An arginine juts from a strand of the target, a YcfA family protein from Thermotogaceae, and meets both a loop and a helix of the 90-residue starting minibinder. Beside it lie a lysine and an aromatic patch, with a mostly charged helix beyond.

Target sequence: MSYLPIVDPKTMEKVLLKLGFQRVRQKGSHVFYRHSNGKYTTIPFHAKETCPSHLIRKIIREAGISVEEFKKVLENL

Starting binder: NIYEELAAEVEPGEDFEPMTPEAMEALTRMSLRYASTEEQRRIARRIYRDYRRALARGEDTELEADALMALLVRIERGRMAAFEALERQQ

Predicted starting complex, target first:
Amino acid sequence: MSYLPIVDPKTMEKVLLKLGFQRVRQKGSHVFYRHSNGKYTTIPFHAKETCPSHLIRKIIREAGISVEEFKKVLENL
Amino acid sequence: NIYEELAAEVEPGEDFEPMTPEAMEALTRMSLRYASTEEQRRIARRIYRDYRRALARGEDTELEADALMALLVRIERGRMAAFEALERQQ
Repeated sequence: MSYLPIVDPKTMEKVLLKLGFQRVRQKGSHVFYRHSNGKYTTIPFHAKETCPSHLIRKIIREAGISVEEFKKVLENL
Repeated sequence: NIYEELAAEVEPGEDFEPMTPEAMEALTRMSLRYASTEEQRRIARRIYRDYRRALARGEDTELEADALMALLVRIERGRMAAFEALERQQ
């Protein structure tokens, strides 16, 4: 049964950067990312240690990857 | 005024960069996709229209870029709060 790895915002950013997303703009604690293929997402960088699961699911969906692809990217950071 | 209202809700970010037209379009699409009300969608479209007009005139577009980013932050915060509320009910 597949599980969702739980990560902090900095780790989530590393995943996006590895996938080819670029930082575009920051407003307060939120950073906006865009990929040349037209996909985009945001990461809220809060003082909290980890992203809640619904946020992680939203981000990987917007990035166009599966949970399994997300796991593989994490292994290769 | 909507620009002032949006600015009041979100603290300024550091290392603020001008947006490319491609990035502004992407930010607008995201705002429209995740807006929870028709008013938010109308505001996103208005900001994008104002941006396009300013761009065509060679004017500074920072106000429009900042407002659109602030709107997106507001939309995202509302979505996160709604998810957290639903999880507490379970």

All structures and outcomes here come from computed predictions of the interface, not from measurements. Each variant mutates the current lead, which at first is the starting binder.

We begin by changing valine 73 to glutamate in helix 4, where the valine rests against the target's Lys27 and His30. The variant is a much better predicted binder and becomes the current lead. Glu73 still touches His30 and hydrogen bonds to the side chain and backbone of target Ser29, while the binder's loop gains backbone bonds to target Val24 and Gln26. Either change could contribute.

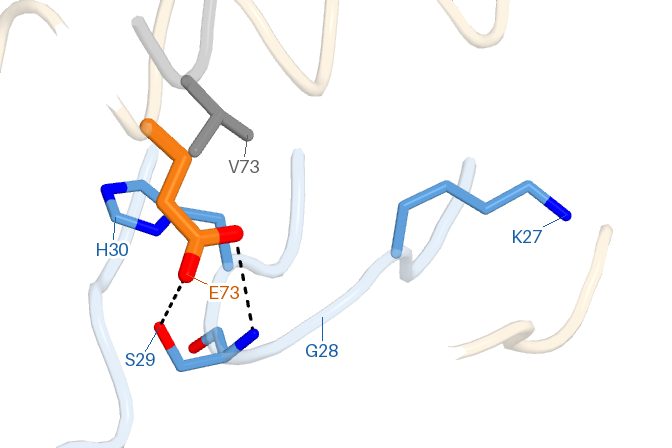
Valine 73 to glutamate, with the old side chain gray, the new one orange, and target Lys27, Gly28, Ser29 and His30 blue. Only one of the repeated predictions is pictured each time, with dashes for its possible hydrogen bonds; some don't hold up in repeat predictions, and the text doesn't count them.

The binder's loop residue Glu14 bonds through its backbone to target Gln26. Mutating glutamate 14 to tyrosine gives a far poorer predicted binder, with no reliable bound arrangement. Backbone contacts alone do not explain this, though the side chain may influence the loop's shape.

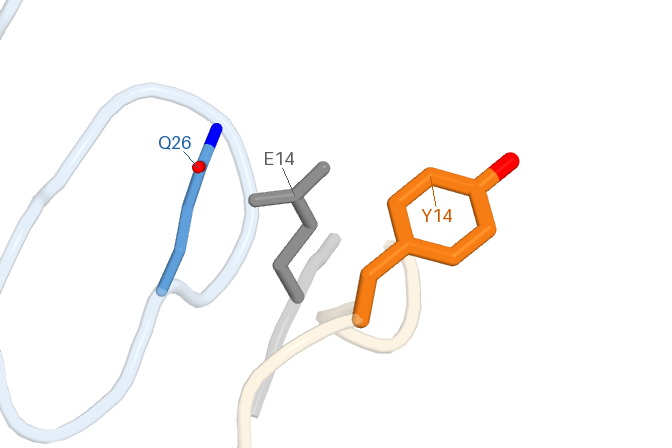
Glutamate 14 to tyrosine beside target Gln26.

Changing phenylalanine 83 to leucine replaces a helix 4 ring that lies against target His54. This variant is expected to be a much weaker binder. Leu83 still touches the histidine, but contacts elsewhere disappear, including the bond from binder Glu73 to the backbone of target Ser29. Perhaps the flat ring seats the helix better than a branched side chain.

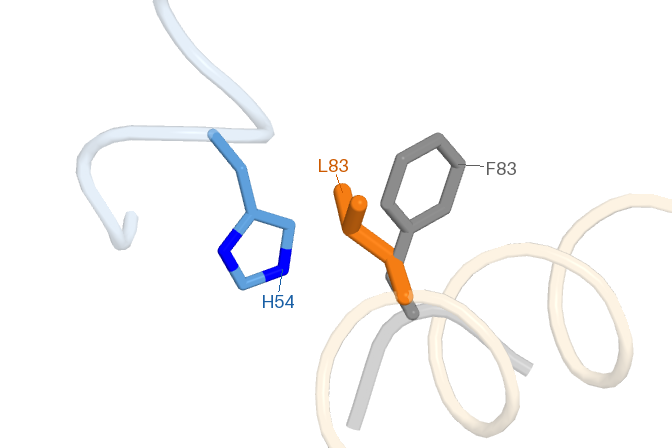
Phenylalanine 83 to leucine near target His54, with the old binder overlaid on the new pose.

Two mutations come together: aspartate 15 to glutamate in the loop and leucine 27 to serine in helix 2. The aspartate forms salt bridges with target Arg25 and Lys27, and the leucine touches target Phe32. The result is a far poorer predicted binder that cannot be placed with confidence. Lengthening the acid or removing hydrophobic cover could each be responsible.

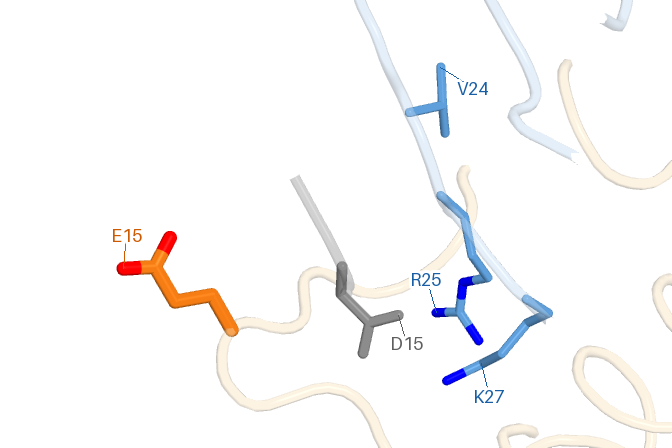
Aspartate 15 to glutamate, overlaid on the earlier pose, with target Val24, Arg25 and Lys27.

In helix 2, alanine 23 to glutamate enlarges a residue tucked against target Phe32 and Tyr40. We should expect a much weaker binder. Glu23 forms a salt bridge with target Arg25, but the binder shifts and its loop loses backbone bonds to target Gln26 and Gly28. The new charge pair apparently comes at the expense of the wider fit.

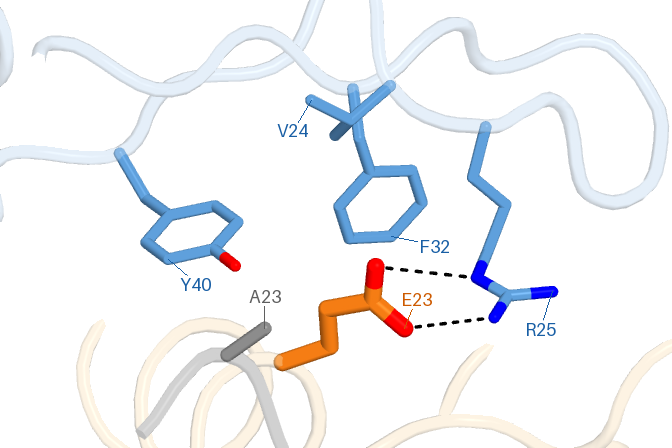
Alanine 23 to glutamate among target Val24, Arg25, Phe32 and Tyr40.

The next variant combines leucine 27 to methionine, against target Phe32, with alanine 65 to glutamate, at a helix 4 position that only grazes target Arg25. It is a much poorer predicted binder, without a dependable pose. Methionine may fit the ring less well, or glutamate may crowd the acids already around the arginine.

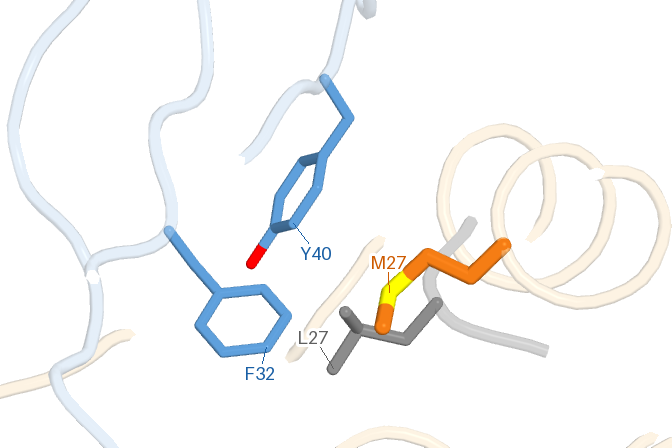
Leucine 27 to methionine near target Phe32 and Tyr40.

Mutating glutamate 17 to serine shortens a loop residue that lies against target Val24, bonds to its backbone and forms a salt bridge with target Arg34. The variant is a poorer predicted binder. Ser17 keeps only the backbone bond, suggesting that the longer side chain adds useful packing or charge attraction.

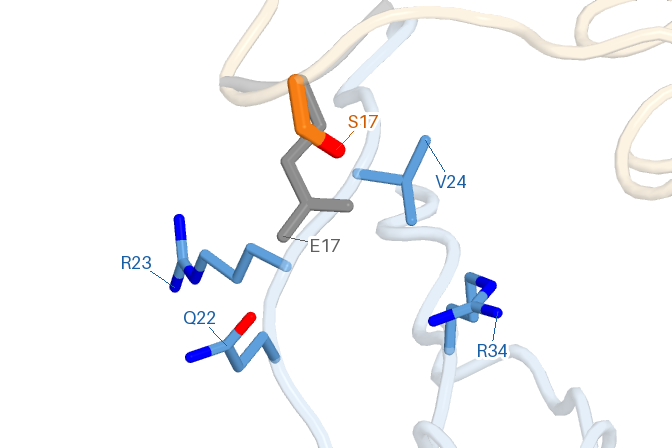
Glutamate 17 to serine with target Gln22, Arg23, Val24 and Arg34.

From helix 2, the binder's Met30 reaches target Tyr40 and Thr41. With methionine 30 to serine, the design is expected to be a far weaker binder, and no convincing complex emerges. A small polar group probably cannot fill the space occupied by the long nonpolar chain.

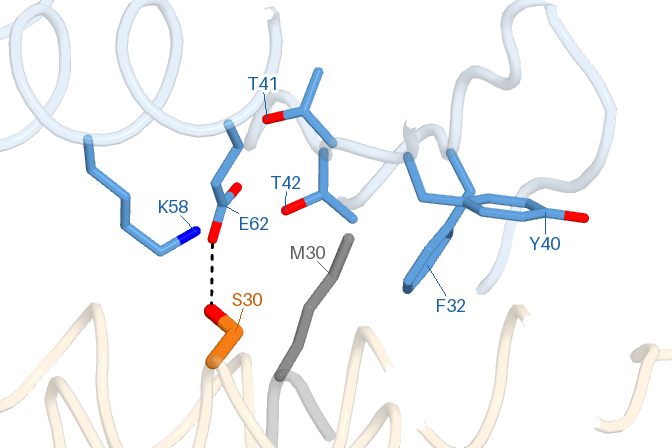
Methionine 30 to serine facing target Phe32, Tyr40, Thr41 and Thr42.

Glutamate 14 to aspartate, at the backbone contact with target Gln26, is paired with tyrosine 34 to arginine in helix 2. The tyrosine leans on target Lys58 and hydrogen bonds to target Arg61 and Glu62. Together they make a much poorer predicted binder whose placement is uncertain. Arginine may be repelled by its positive neighbors, but the loop mutation could also be to blame.

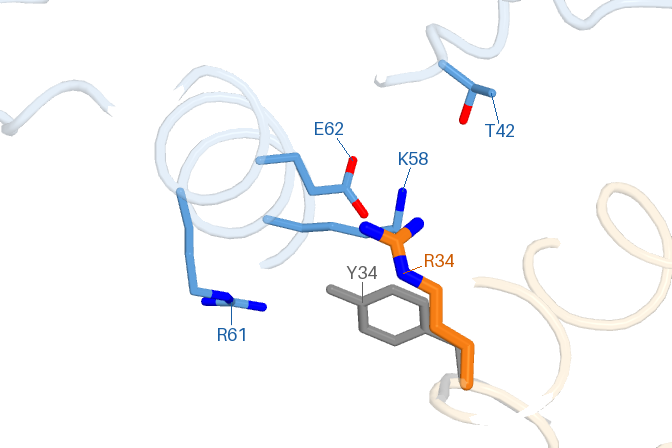
Tyrosine 34 to arginine, overlaid on the earlier pose, with target Lys58, Arg61 and Glu62.

In helix 4, glutamate 62 to lysine and aspartate 66 to isoleucine replace two acids that pair with target Arg25; the aspartate also pairs with target Lys27. A far weaker binder is expected, and no reliable pose is found. Reversing one charge and deleting another likely undermines attraction to this basic strand, though their effects cannot be separated.

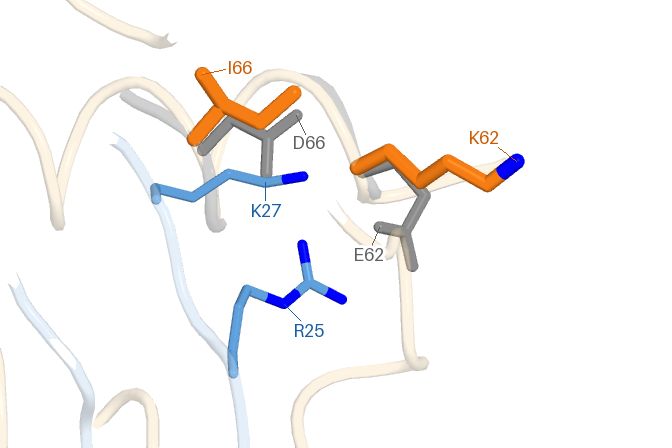
Glutamate 62 to lysine and aspartate 66 to isoleucine, overlaid on the earlier pose, with target Arg25 and Lys27.

Now alanine 23 to aspartate accompanies arginine 33 to tyrosine in helix 2. The alanine touches target Phe32 and Tyr40, while the arginine has no consistent partner in the current lead. This is a better predicted binder, and both mutations are carried forward. Asp23 retains the aromatic contacts, hydrogen bonds to Tyr40 and forms a salt bridge with target Arg34, which binder Glu17 gives up. Tyr33 makes no lasting contact. The shorter acid seems to fit where glutamate did not, but neither mutation can take sole credit.

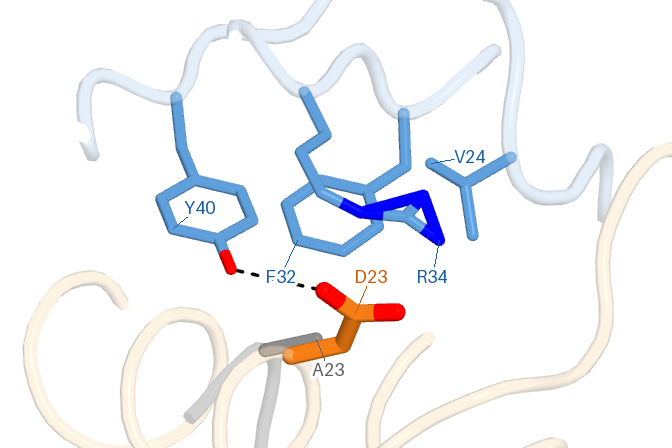
Alanine 23 to aspartate among target Val24, Phe32, Arg34 and Tyr40.

Methionine 80 to glutamine alters a helix 4 residue resting on target Pro52 and His54. Predicted binding is about the same, so the current lead stays. Gln80 hydrogen bonds to His54, plausibly compensating for the lost packing.

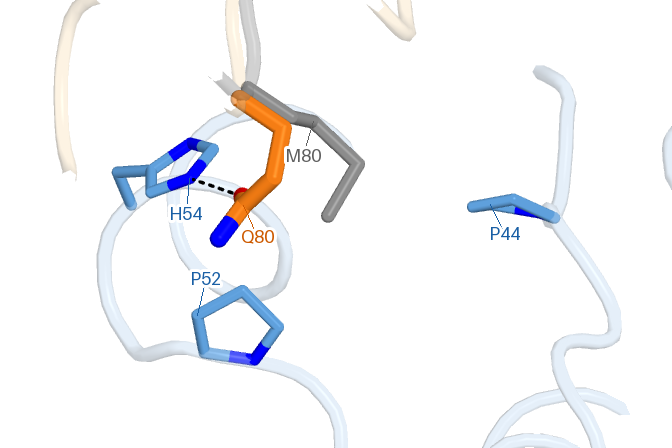
Methionine 80 to glutamine near target Pro44, Pro52 and His54.

Aspartate 23 to serine changes the residue engaging target Phe32, Arg34 and Tyr40, while arginine 79 to valine removes a binder charge close to target Arg61. The combination is a much poorer predicted binder, lacking a trustworthy pose. Relieving repulsion between arginines should help in principle, so the lost aspartate is a suspect, although valine also tends to destabilize helices.

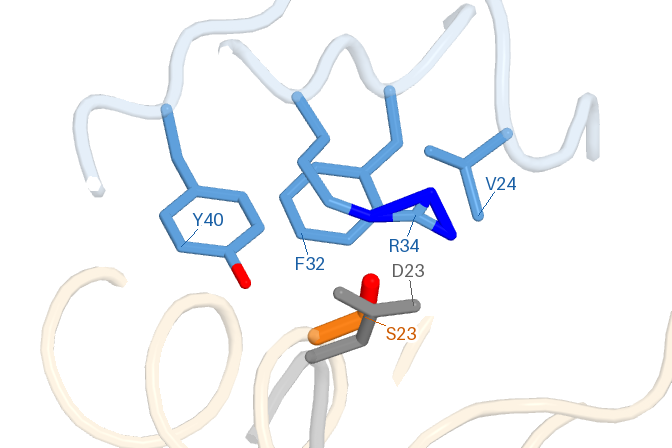
Aspartate 23 to serine, overlaid on the earlier pose, with target Phe32, Arg34 and Tyr40.

The binder's loop residue Phe16 lies along the target strand from Arg23 to Gln26 and bonds to the backbone of Val24. Changing phenylalanine 16 to valine is expected to give a much weaker binder. Val16 has no stable contact, and binder Glu14 and Glu17 lose their backbone bonds too. The large ring probably holds this whole stretch against the strand.

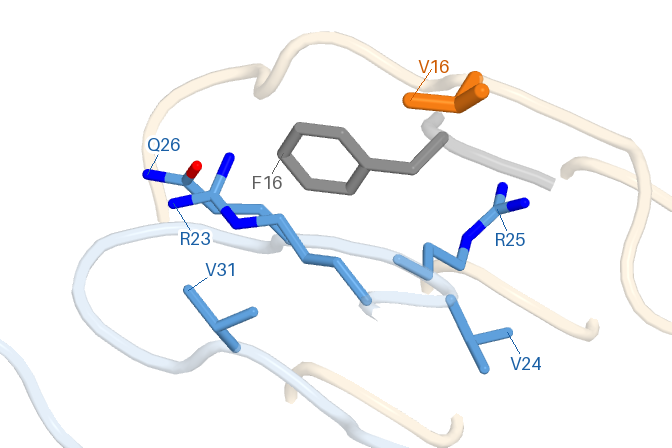
Phenylalanine 16 to valine along target Arg23, Val24, Arg25 and Gln26.

Aspartate 66 to arginine reverses the helix 4 charge that pairs with target Arg25 and Lys27. The variant is a far poorer predicted binder and cannot be reliably positioned. This single mutation supports the inference that these positive side chains favor a compact acid opposite them.

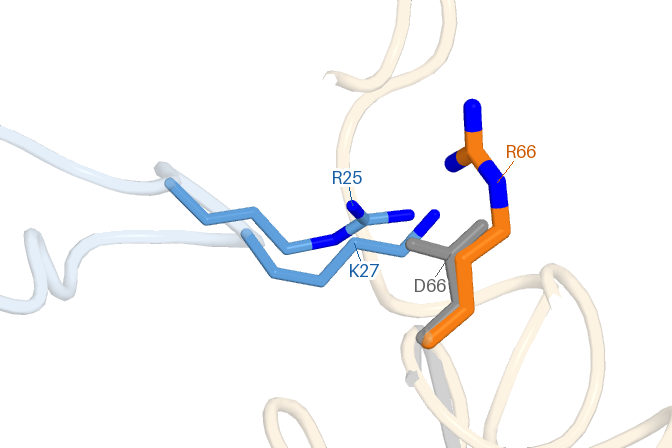
Aspartate 66 to arginine, overlaid on the earlier pose, with target Arg25 and Lys27.

Glutamate 73 to valine restores the starting residue, replacing one that touches target Gly28 and His30 and bonds to target Ser29. The variant is expected to be a stronger binder and becomes the current lead. Val73 lies against target Lys27 and His30, and that lysine gains contacts with binder Ala70 and the backbone of binder Val10. Since the opposite swap helped earlier, the preference seems to depend on the intervening mutations at binder positions 23 and 33. The contacts do not reveal how.

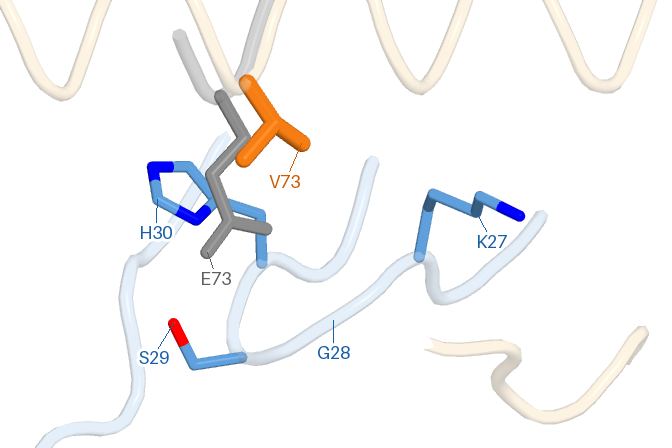
Glutamate 73 to valine beside target Lys27, Gly28, Ser29 and His30.

Aspartate 15 to arginine replaces a loop acid paired with target Arg25, and glutamate 84 to tyrosine changes a helix 4 residue with no regular partner. The variant is a comparable predicted binder and is not kept. Arg15 rests against Arg25 despite their like charges, binder Asp66 loses its bridge to Arg25, and Tyr84 hydrogen bonds to target Lys48. Gains and losses may cancel.

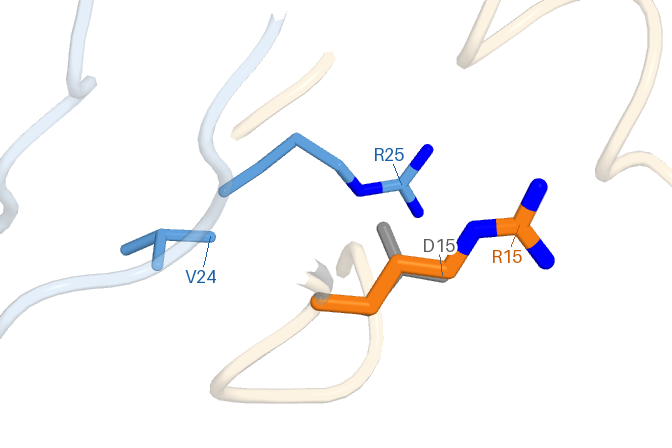
Aspartate 15 to arginine near target Val24 and Arg25.

In the loop, methionine 19 to serine trims a side chain lying against target Arg25. This yields a much poorer predicted binder. Ser19 only brushes target Val24 and Arg25, and other loop contacts with target Val24, Lys27 and Gly28 vanish. Methionine's bulk likely helps position the loop.

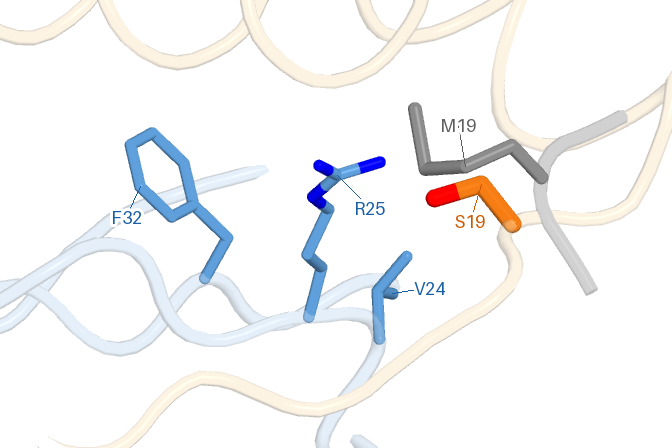
Methionine 19 to serine with target Val24, Arg25 and Phe32.

Alanine 70 to serine adds a hydroxyl where helix 4 touches target Lys27. Expected binding is essentially unchanged, and the current lead keeps its alanine. Ser70 hydrogen bonds to the lysine, apparently an even trade for the nonpolar contact.

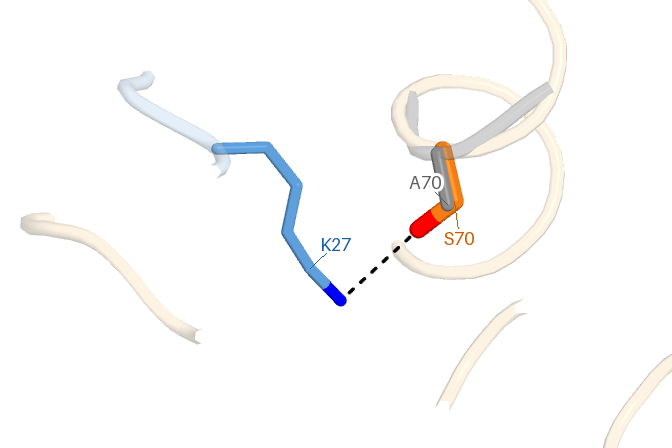
Alanine 70 to serine beside target Lys27.

The best design overall carries alanine 23 to aspartate and arginine 33 to tyrosine, with valine restored at position 73. It is a much better predicted binder than the start, and its interface is modelled with confidence.

Final binder: NIYEELAAEVEPGEDFEPMTPEDMEALTRMSLYYASTEEQRRIARRIYRDYRRALARGEDTELEADALMALLVRIERGRMAAFEALERQQ

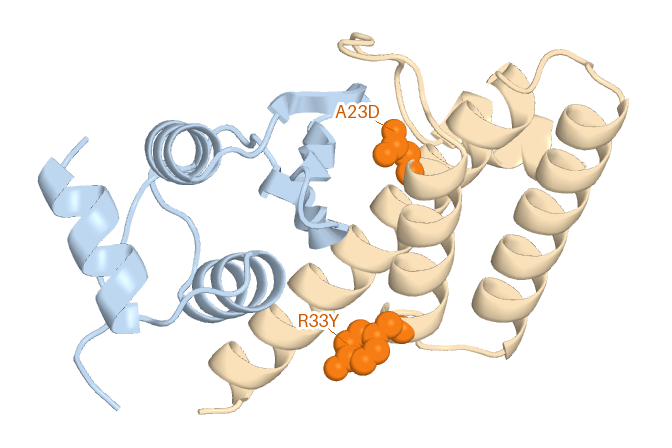
The final complex, with the target pale blue, the binder pale orange, and the changed binder side chains Asp23 and Tyr33 as orange spheres.

The predictions favor a binder whose loop pairs backbone to backbone with target Val24, Gln26 and Gly28, supported by bulky hydrophobic side chains at binder positions 16 and 19 and by glutamates at 14 and 17. They favor acids facing target Arg25 and Lys27, most clearly binder Asp66, with Glu62 nearby. Over the target's aromatic patch, they favor binder Met30 and probably Leu27, with a short acid at position 23 reaching target Arg34 and Tyr40. Toward the target's helix, they favor rings at binder position 83 and perhaps 34. The support for Asp23, Leu27, Tyr34 and Glu62 comes from paired mutations and is less certain.

Binder positions 70 and 80 tolerate polar residues of similar size, while the choice between valine and glutamate at 73 depends on the rest of the sequence. The changes to avoid, according to these predictions, are shrinking the hydrophobic anchors, putting a positive charge at position 66, and adding a salt bridge that pulls the loop away from its backbone partners.